# Nanobody substitutions against a DUF4142 domain-containing protein

The target is a bacterial DUF4142 domain-containing protein: MELGTFIFENSEMNLGEASEAYSRYPQVRTDFDKKLLEYEGAVAALSRMNPVSIAVEQEERVDRLAEETEQLHQECKILKAVLSSKAKGMIEENTGLEKDLSCHTAFIKEDDVEFCLSLHSEAVQLLDNDEIMGAIEKACQARESFTGLLFQAKKMWIEKHLQKADEMNKESI

The starting nanobody, numbered sequentially like the target, is: EVQLVESGGGLVQTGDSLRLSCAASGSRFRILVYAWFRQAPGKQRELVARVFFFGYEEYADFAKVRFTISRDTAKQTVYLQMSSLRPEDTAVYYCAVADRSGFYWGQGTQVTVSS

The two are predicted to dock like this:
Amino acid sequence: MELGTFIFENSEMNLGEASEAYSRYPQVRTDFDKKLLEYEGAVAALSRMNPVSIAVEQEERVDRLAEETEQLHQECKILKAVLSSKAKGMIEENTGLEKDLSCHTAFIKEDDVEFCLSLHSEAVQLLDNDEIMGAIEKACQARESFTGLLFQAKKMWIEKHLQKADEMNKESI
Amino acid sequence: EVQLVESGGGLVQTGDSLRLSCAASGSRFRILVYAWFRQAPGKQRELVARVFFFGYEEYADFAKVRFTISRDTAKQTVYLQMSSLRPEDTAVYYCAVADRSGFYWGQGTQVTVSS
């Protein structure tokens, strides 16, 4: 808890080129889901007999719904592809942070390492399950936890080595 | 009018895989949806899976993990890959397609899964 508090005070989710996709995807996905339901209803209605004059209007409506649904689907695919690429990149970066952390274990509590690893593992699992938005959010949390823990470990290493240098100076005189 | 020819059914054992095919012909309009339905004896016909012309797929809950729908748009053919088959999958499997003028059914192909 205390570690996470310090880490999060100075962090924000920075998605760079993926920021627009992240902000737009939930609404575009909702719009697609609604249009798909309307389109599904129109297709199901085709199984019922229609008078000739009404059938022309129904056929034109089905064609418009089909086109609108396809357009929303394509937009969803484009936004999701951007977000998926971002999630993969963030997970790769966190794997690098994990390796850096393994070089500083002498100054780190085991529980804090396990917490970072659990967030990282959770992000990977969310991505594997096609839960892209959650994967990005968890990967951000993992990155913040790793970087915060690394900062503290390196700070403790520096402080300890400054103390040793002072002790050696006293003895050399 | 749209004619549908199903193939690939048969008798298999629990745990086997089976691939159903359905070729559509005679459509004057773009096919909007390809679907597979099934009907077990004494039960209502139920959706297994469908795929819309833009590639979006939907599955019944029982099919989500074990079955995969796919299509070849150039051949107007839809497929159902069934894996890890169970005796409760025993049914007549029907191909269906929709275009703007209607909804069309195949004759069905029997799938029987023995213990």

All structures and binding effects here are computed estimates that would need confirming by experiment.

## V33D, F53P and F54P

Problem: What happens with V33D in CDR1 and F53P and F54P in CDR2?

Solution: Predicted affinity decreases sharply, and the starting design remains the incumbent. Binder V33 originally rests on target V43, while the two phenylalanines cover target F32, Y39, A66, T69, E70 and H73. The variant has no reliable pose, plausibly because so much hydrophobic surface disappears at once.

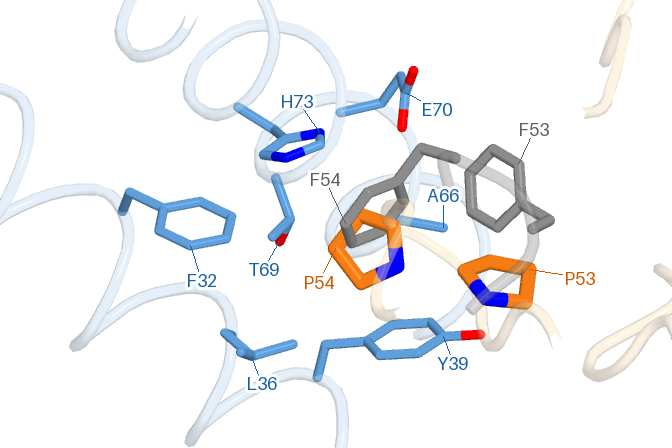
F53P and F54P near target F32, Y39 and H73, with old side chains gray, new ones orange and target residues blue. Throughout, dashed lines are the polar contacts of just the one model drawn; the discussion ignores those that don't recur across predictions.

## R100V

Problem: How does R100V in CDR3 fare?

Solution: It is predicted to be deleterious. The arginine forms salt bridges with target E59 and D63. Valine offers these acids neither charge nor a hydrogen bond, which may explain why the pose becomes uncertain.

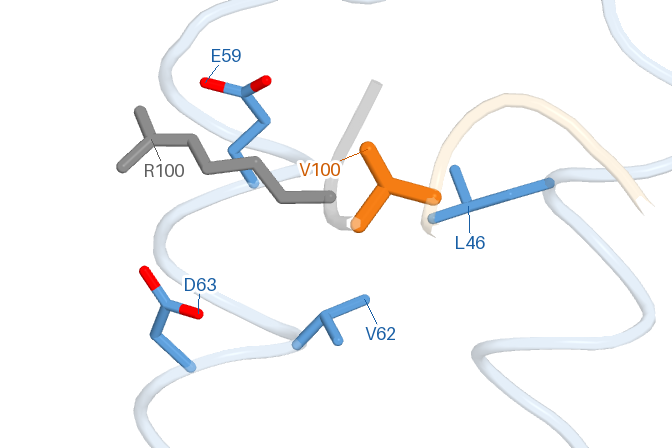
R100V with target E59, V62 and D63.

## E58N

Problem: What does E58N do in CDR2?

Solution: Predicted affinity decreases. Binder E58 lies near target E40, so removing its charge might ease repulsion, yet no dependable pose emerges. The contacts do not explain this result.

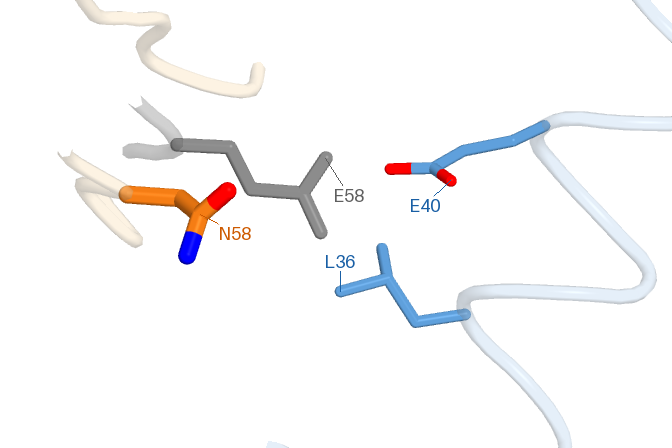
E58N beside target L36 and E40.

## R30W, F52Y and G102N

Problem: What follows from R30W, F52Y and G102N, one in each CDR?

Solution: The combination is predicted to be deleterious. Binder F52 lies against target L36, Y39 and E40, whereas R30 only grazes target A66 and G102 target L46. Each replacement is larger and could crowd the interface, but the variant's placement is too uncertain to tell.

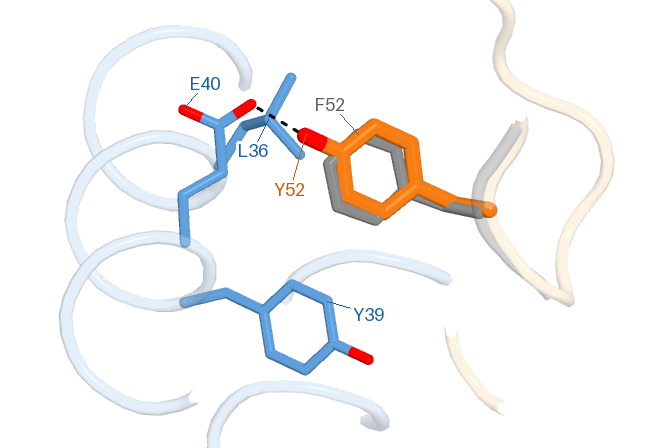
F52Y with target L36, Y39 and E40.

## G102V

Problem: What is the effect of G102V in CDR3?

Solution: Predicted affinity falls. Glycine only brushes target L46, and valine yields no credible binding geometry. The loop may need glycine's flexibility or small size.

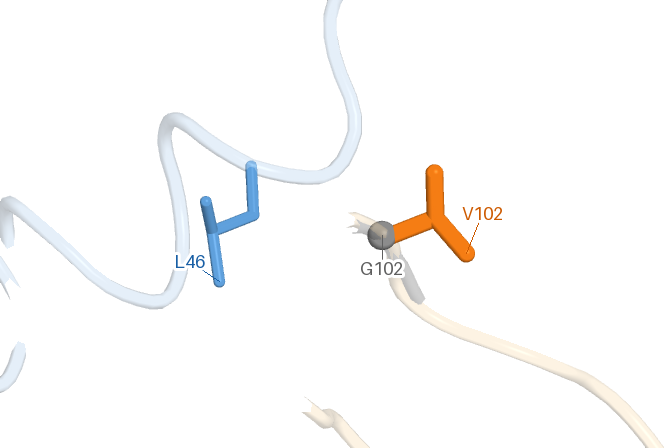
G102V near target L46, overlaid on the earlier design's pose.

## V33T, D99R and G102L

Problem: How does V33T in CDR1 combine with D99R and G102L in CDR3?

Solution: The variant is predicted to be strongly deleterious and cannot be placed reliably. Threonine adds polarity where valine meets target V43, and bulky side chains replace two residues that only skim target L46. Any of these could contribute.

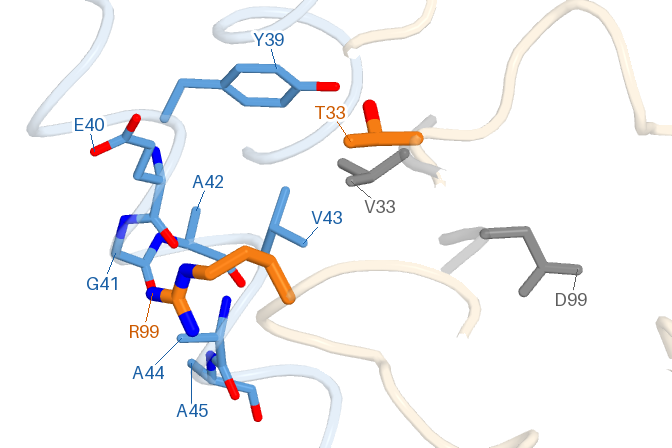
D99R and V33T near target Y39, E40 and V43, overlaid on the earlier design's pose.

## S101R

Problem: What does S101R do in CDR3?

Solution: Predicted affinity increases, making this variant the incumbent. Serine hardly reaches target E59, but the long, positive arginine lies against it and forms a salt bridge, a likely source of the gain. Binder F103 also picks up contact with target L46.

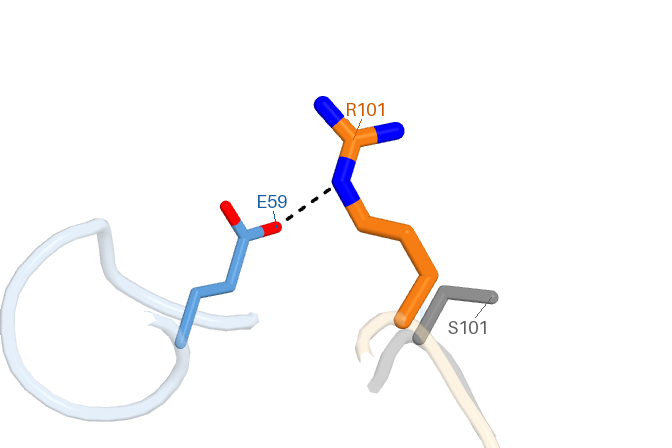
S101R with target E59.

## F52L, F53P and F54P

Problem: How do the consecutive CDR2 substitutions F52L, F53P and F54P fare?

Solution: Predicted affinity drops steeply, with no trustworthy pose. The original rings span target L36, Y39, E40, A66, T69, E70 and H73. Smaller side chains probably cannot cover that surface, and adjacent prolines may distort the loop.

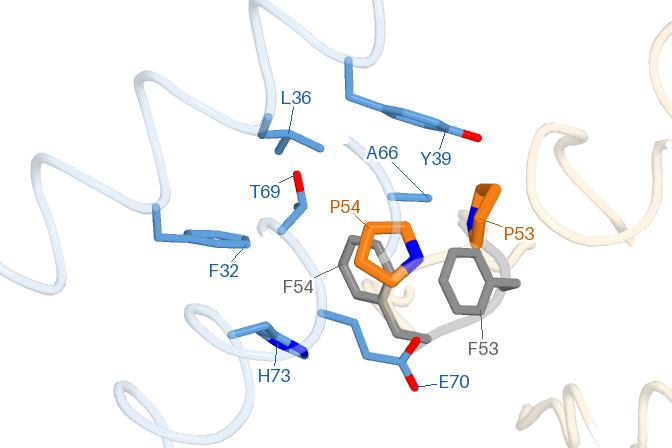
F53P and F54P near target Y39, A66, E70 and H73.

## F29R, V33E and R100T

Problem: What comes of F29R and V33E in CDR1 with R100T in CDR3?

Solution: The set is predicted to be beneficial and joins S101R in the incumbent. Binder position 29, previously without lasting contact, now forms a salt bridge with target E59. Binder E33 trades packing on target V43 for a hydrogen bond to Y39, despite sitting near the like-charged E40. Binder T100 gives up arginine's salt bridges but hydrogen-bonds to target E59, as valine could not, and contacts V62 and D63.

Elsewhere, binder R30 pairs with target D63 and binder L32 settles on target Y39 and A66, while binder F103 leaves target L46 and S47. The acidic patch thus keeps positive partners, though no single substitution can take the credit.

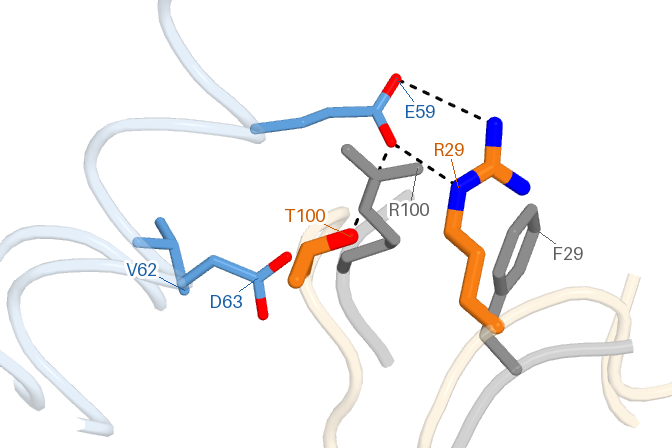
R100T and F29R with target E59, V62 and D63.

## R29N, F54I and D99S

Problem: What happens with R29N, F54I and D99S, one in each CDR?

Solution: Predicted affinity decreases greatly, leaving the pose unresolved. Binder R29 loses the charge that pairs with target E59, and F54 loses the ring that meets target F32, T69, E70 and H73. Both seem likelier causes than changing D99, which only skims target V43 and V62.

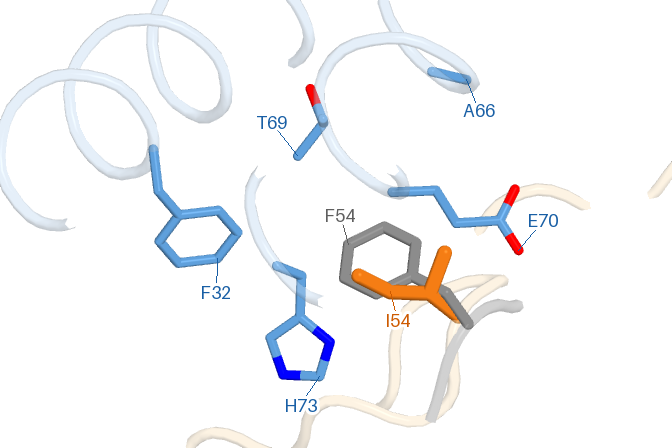
F54I near target F32, T69, E70 and H73, overlaid on the earlier design's pose.

## L32Y, F54H and E58D

Problem: How does L32Y in CDR1 fare with F54H and E58D in CDR2?

Solution: Together they are predicted to be highly deleterious, and no convincing complex forms. Tyrosine may crowd the space leucine fills against target Y39 and A66. Histidine makes position 54 more polar, and aspartate retains the negative charge that sits near target E40.

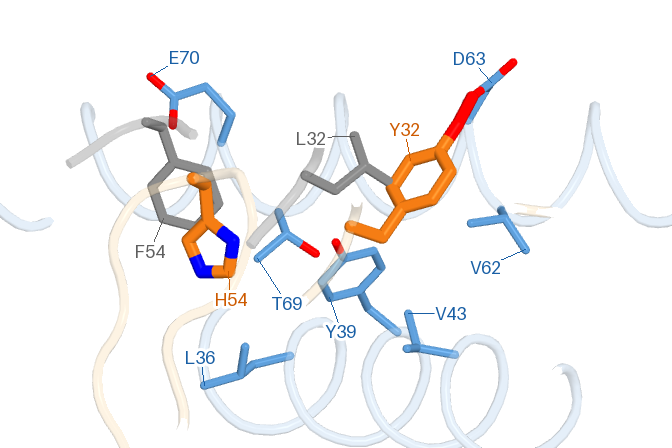
F54H and L32Y near target Y39, V43, T69 and E70.

## L32S, E58T and D99N

Problem: What do L32S, E58T and D99N do, one in each CDR?

Solution: Predicted affinity rises, and all three pass into the incumbent. The pose shifts, with binder S32 hydrogen-bonding to target Y39 and nestling against Y39 and V43, where leucine lay on Y39 and A66. Binder T58 removes a negative charge near target E40 and makes no stable contact, while N99 only brushes target V43 and S47.

Binder T100 now rests on target V43 and L46, and binder F53 on target Y39. Binder R30 loses its salt bridge to target D63, and E33 and F52 lose their hydrogen bond and packing, respectively, with target Y39. The benefit may lie in this overall reseating.

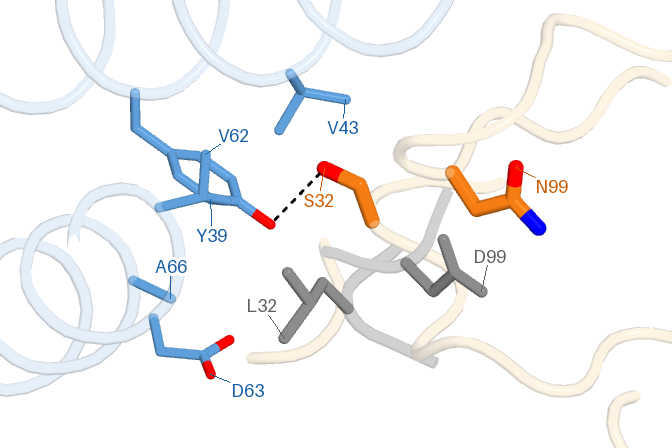
L32S and D99N near target Y39, V43 and V62.

## F54H

Problem: What does F54H do by itself in CDR2?

Solution: Predicted affinity plunges, and the pose becomes unreliable. Phenylalanine sits against target F32, T69, E70 and H73. Histidine is aromatic but smaller and more polar, so a ring alone appears insufficient.

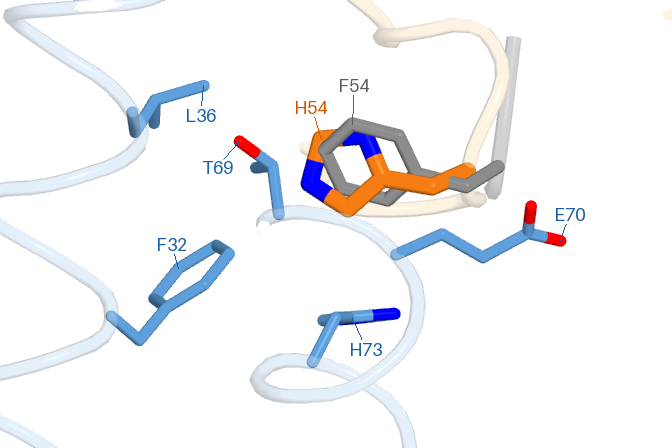
F54H near target F32, T69, E70 and H73, overlaid on the earlier design's pose.

## F54M

Problem: How does F54M fare at the same position?

Solution: It is predicted to be severely deleterious, again without a dependable pose. Methionine is hydrophobic but flexible, suggesting that the site around target F32 and H73 needs a side chain that is both nonpolar and flat.

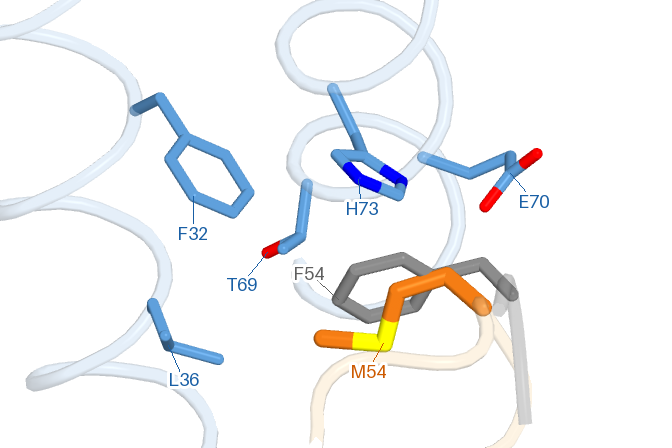
F54M with target F32, T69, E70 and H73.

## R29P, F52W and G102D

Problem: What results from R29P, F52W and G102D, one in each CDR?

Solution: Predicted affinity decreases substantially. Binder W52 keeps phenylalanine's contacts with target L36 and E40 and adds a hydrogen bond to E40. However, binder P29 forfeits the salt bridge to target E59, and D102 loses glycine's faint touch on target S47. Binder S32 and T100 also slip off target V43, and T100 off L46. These losses seem to outweigh the new bond.

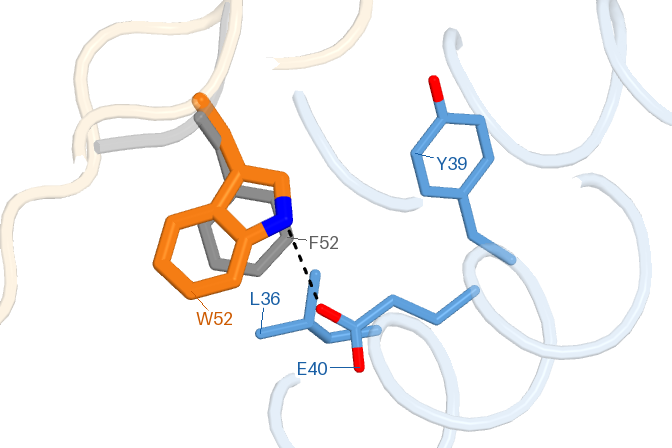
F52W with target L36, Y39 and E40.

## E33D, F53P and T100R

Problem: What is the effect of E33D, F53P and T100R, one in each CDR?

Solution: The variant is predicted to be deleterious. In a shifted pose, binder D33 lies against and hydrogen-bonds to target Y39, where E33 merely sat near target E40. Binder P53 keeps target Y39 but loses A66. Binder R100 contacts target E59 and V62 and forms a salt bridge with D63, abandoning threonine's packing on V43 and L46 and backbone hydrogen bond to S47.

Binder F52 regains target Y39 and F103 regains target S47, but binder S32 loses its hold on target Y39 and V43. The new contacts apparently do not repay those lost.

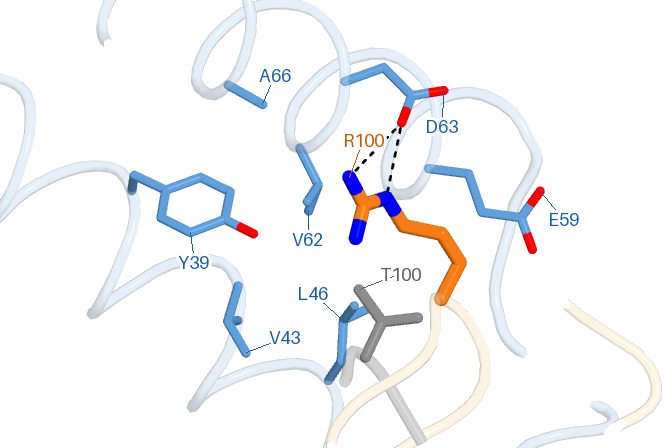
T100R with target V43, L46, E59, V62 and D63.

## F53D, F54T and Y56W

Problem: How do F53D, F54T and Y56W fare in CDR2?

Solution: Predicted affinity falls heavily, and the binding mode is uncertain. Aspartate puts charge where F53 meets target Y39 and A66, and threonine removes the F54 ring. Tryptophan lacks the hydroxyl of Y56, a residue that hydrogen-bonds to target R29 and rests on target F32, L36 and H73. Their separate effects are unknown.

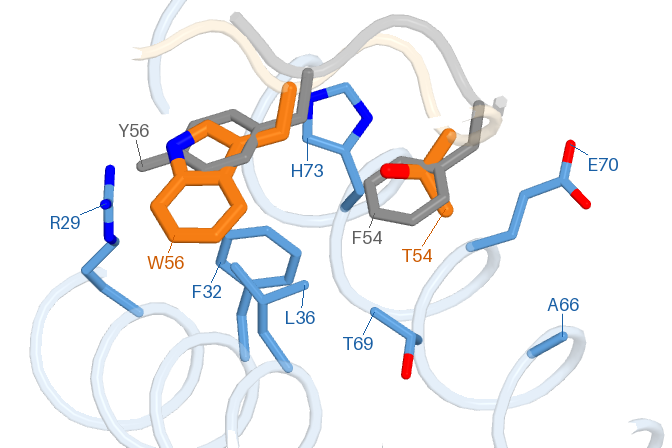
Y56W and F54T near target R29, F32, L36 and H73, overlaid on the earlier design's pose.

## What this target wants from a binder

The best design carries F29R, L32S, V33E, E58T, D99N, R100T and S101R. It has a confidently modelled interface and far higher predicted affinity than the start.

Its sequence is: EVQLVESGGGLVQTGDSLRLSCAASGSRRRISEYAWFRQAPGKQRELVARVFFFGYETYADFAKVRFTISRDTAKQTVYLQMSSLRPEDTAVYYCAVANTRGFYWGQGTQVTVSS

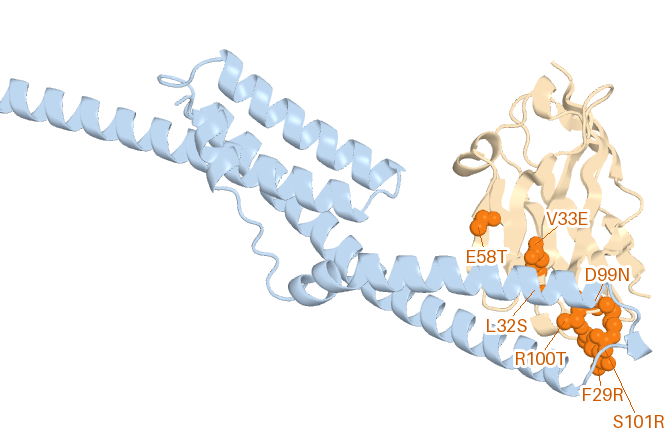
The final complex, with the target pale blue, the binder pale orange and side chains that differ from the start as orange spheres.

The predictions favor an aromatic CDR2, with binder F52 on target L36 and E40, F53 on target Y39 and A66, and Y56 reaching target R29, F32, L36 and H73. The clearest requirement is binder F54, against target F32, T69, E70 and H73: every variant replacing it loses much predicted affinity.

They also favor positive charge facing the target's acids, with binder R29 and R101 pairing with target E59 and binder R50 with target E40. Only R101's benefit is shown in isolation. Small polar residues suit the area around target V43, where binder S32 hydrogen-bonds to target Y39 and binder T100 meets target V43, L46 and S47, although both arrive alongside other substitutions.

The predictions argue against stripping rings from CDR2, replacing binder G102 or removing the positive charge at binder position 29. They also caution against judging a design by one contact, since a new salt bridge or hydrogen bond can come with larger losses elsewhere.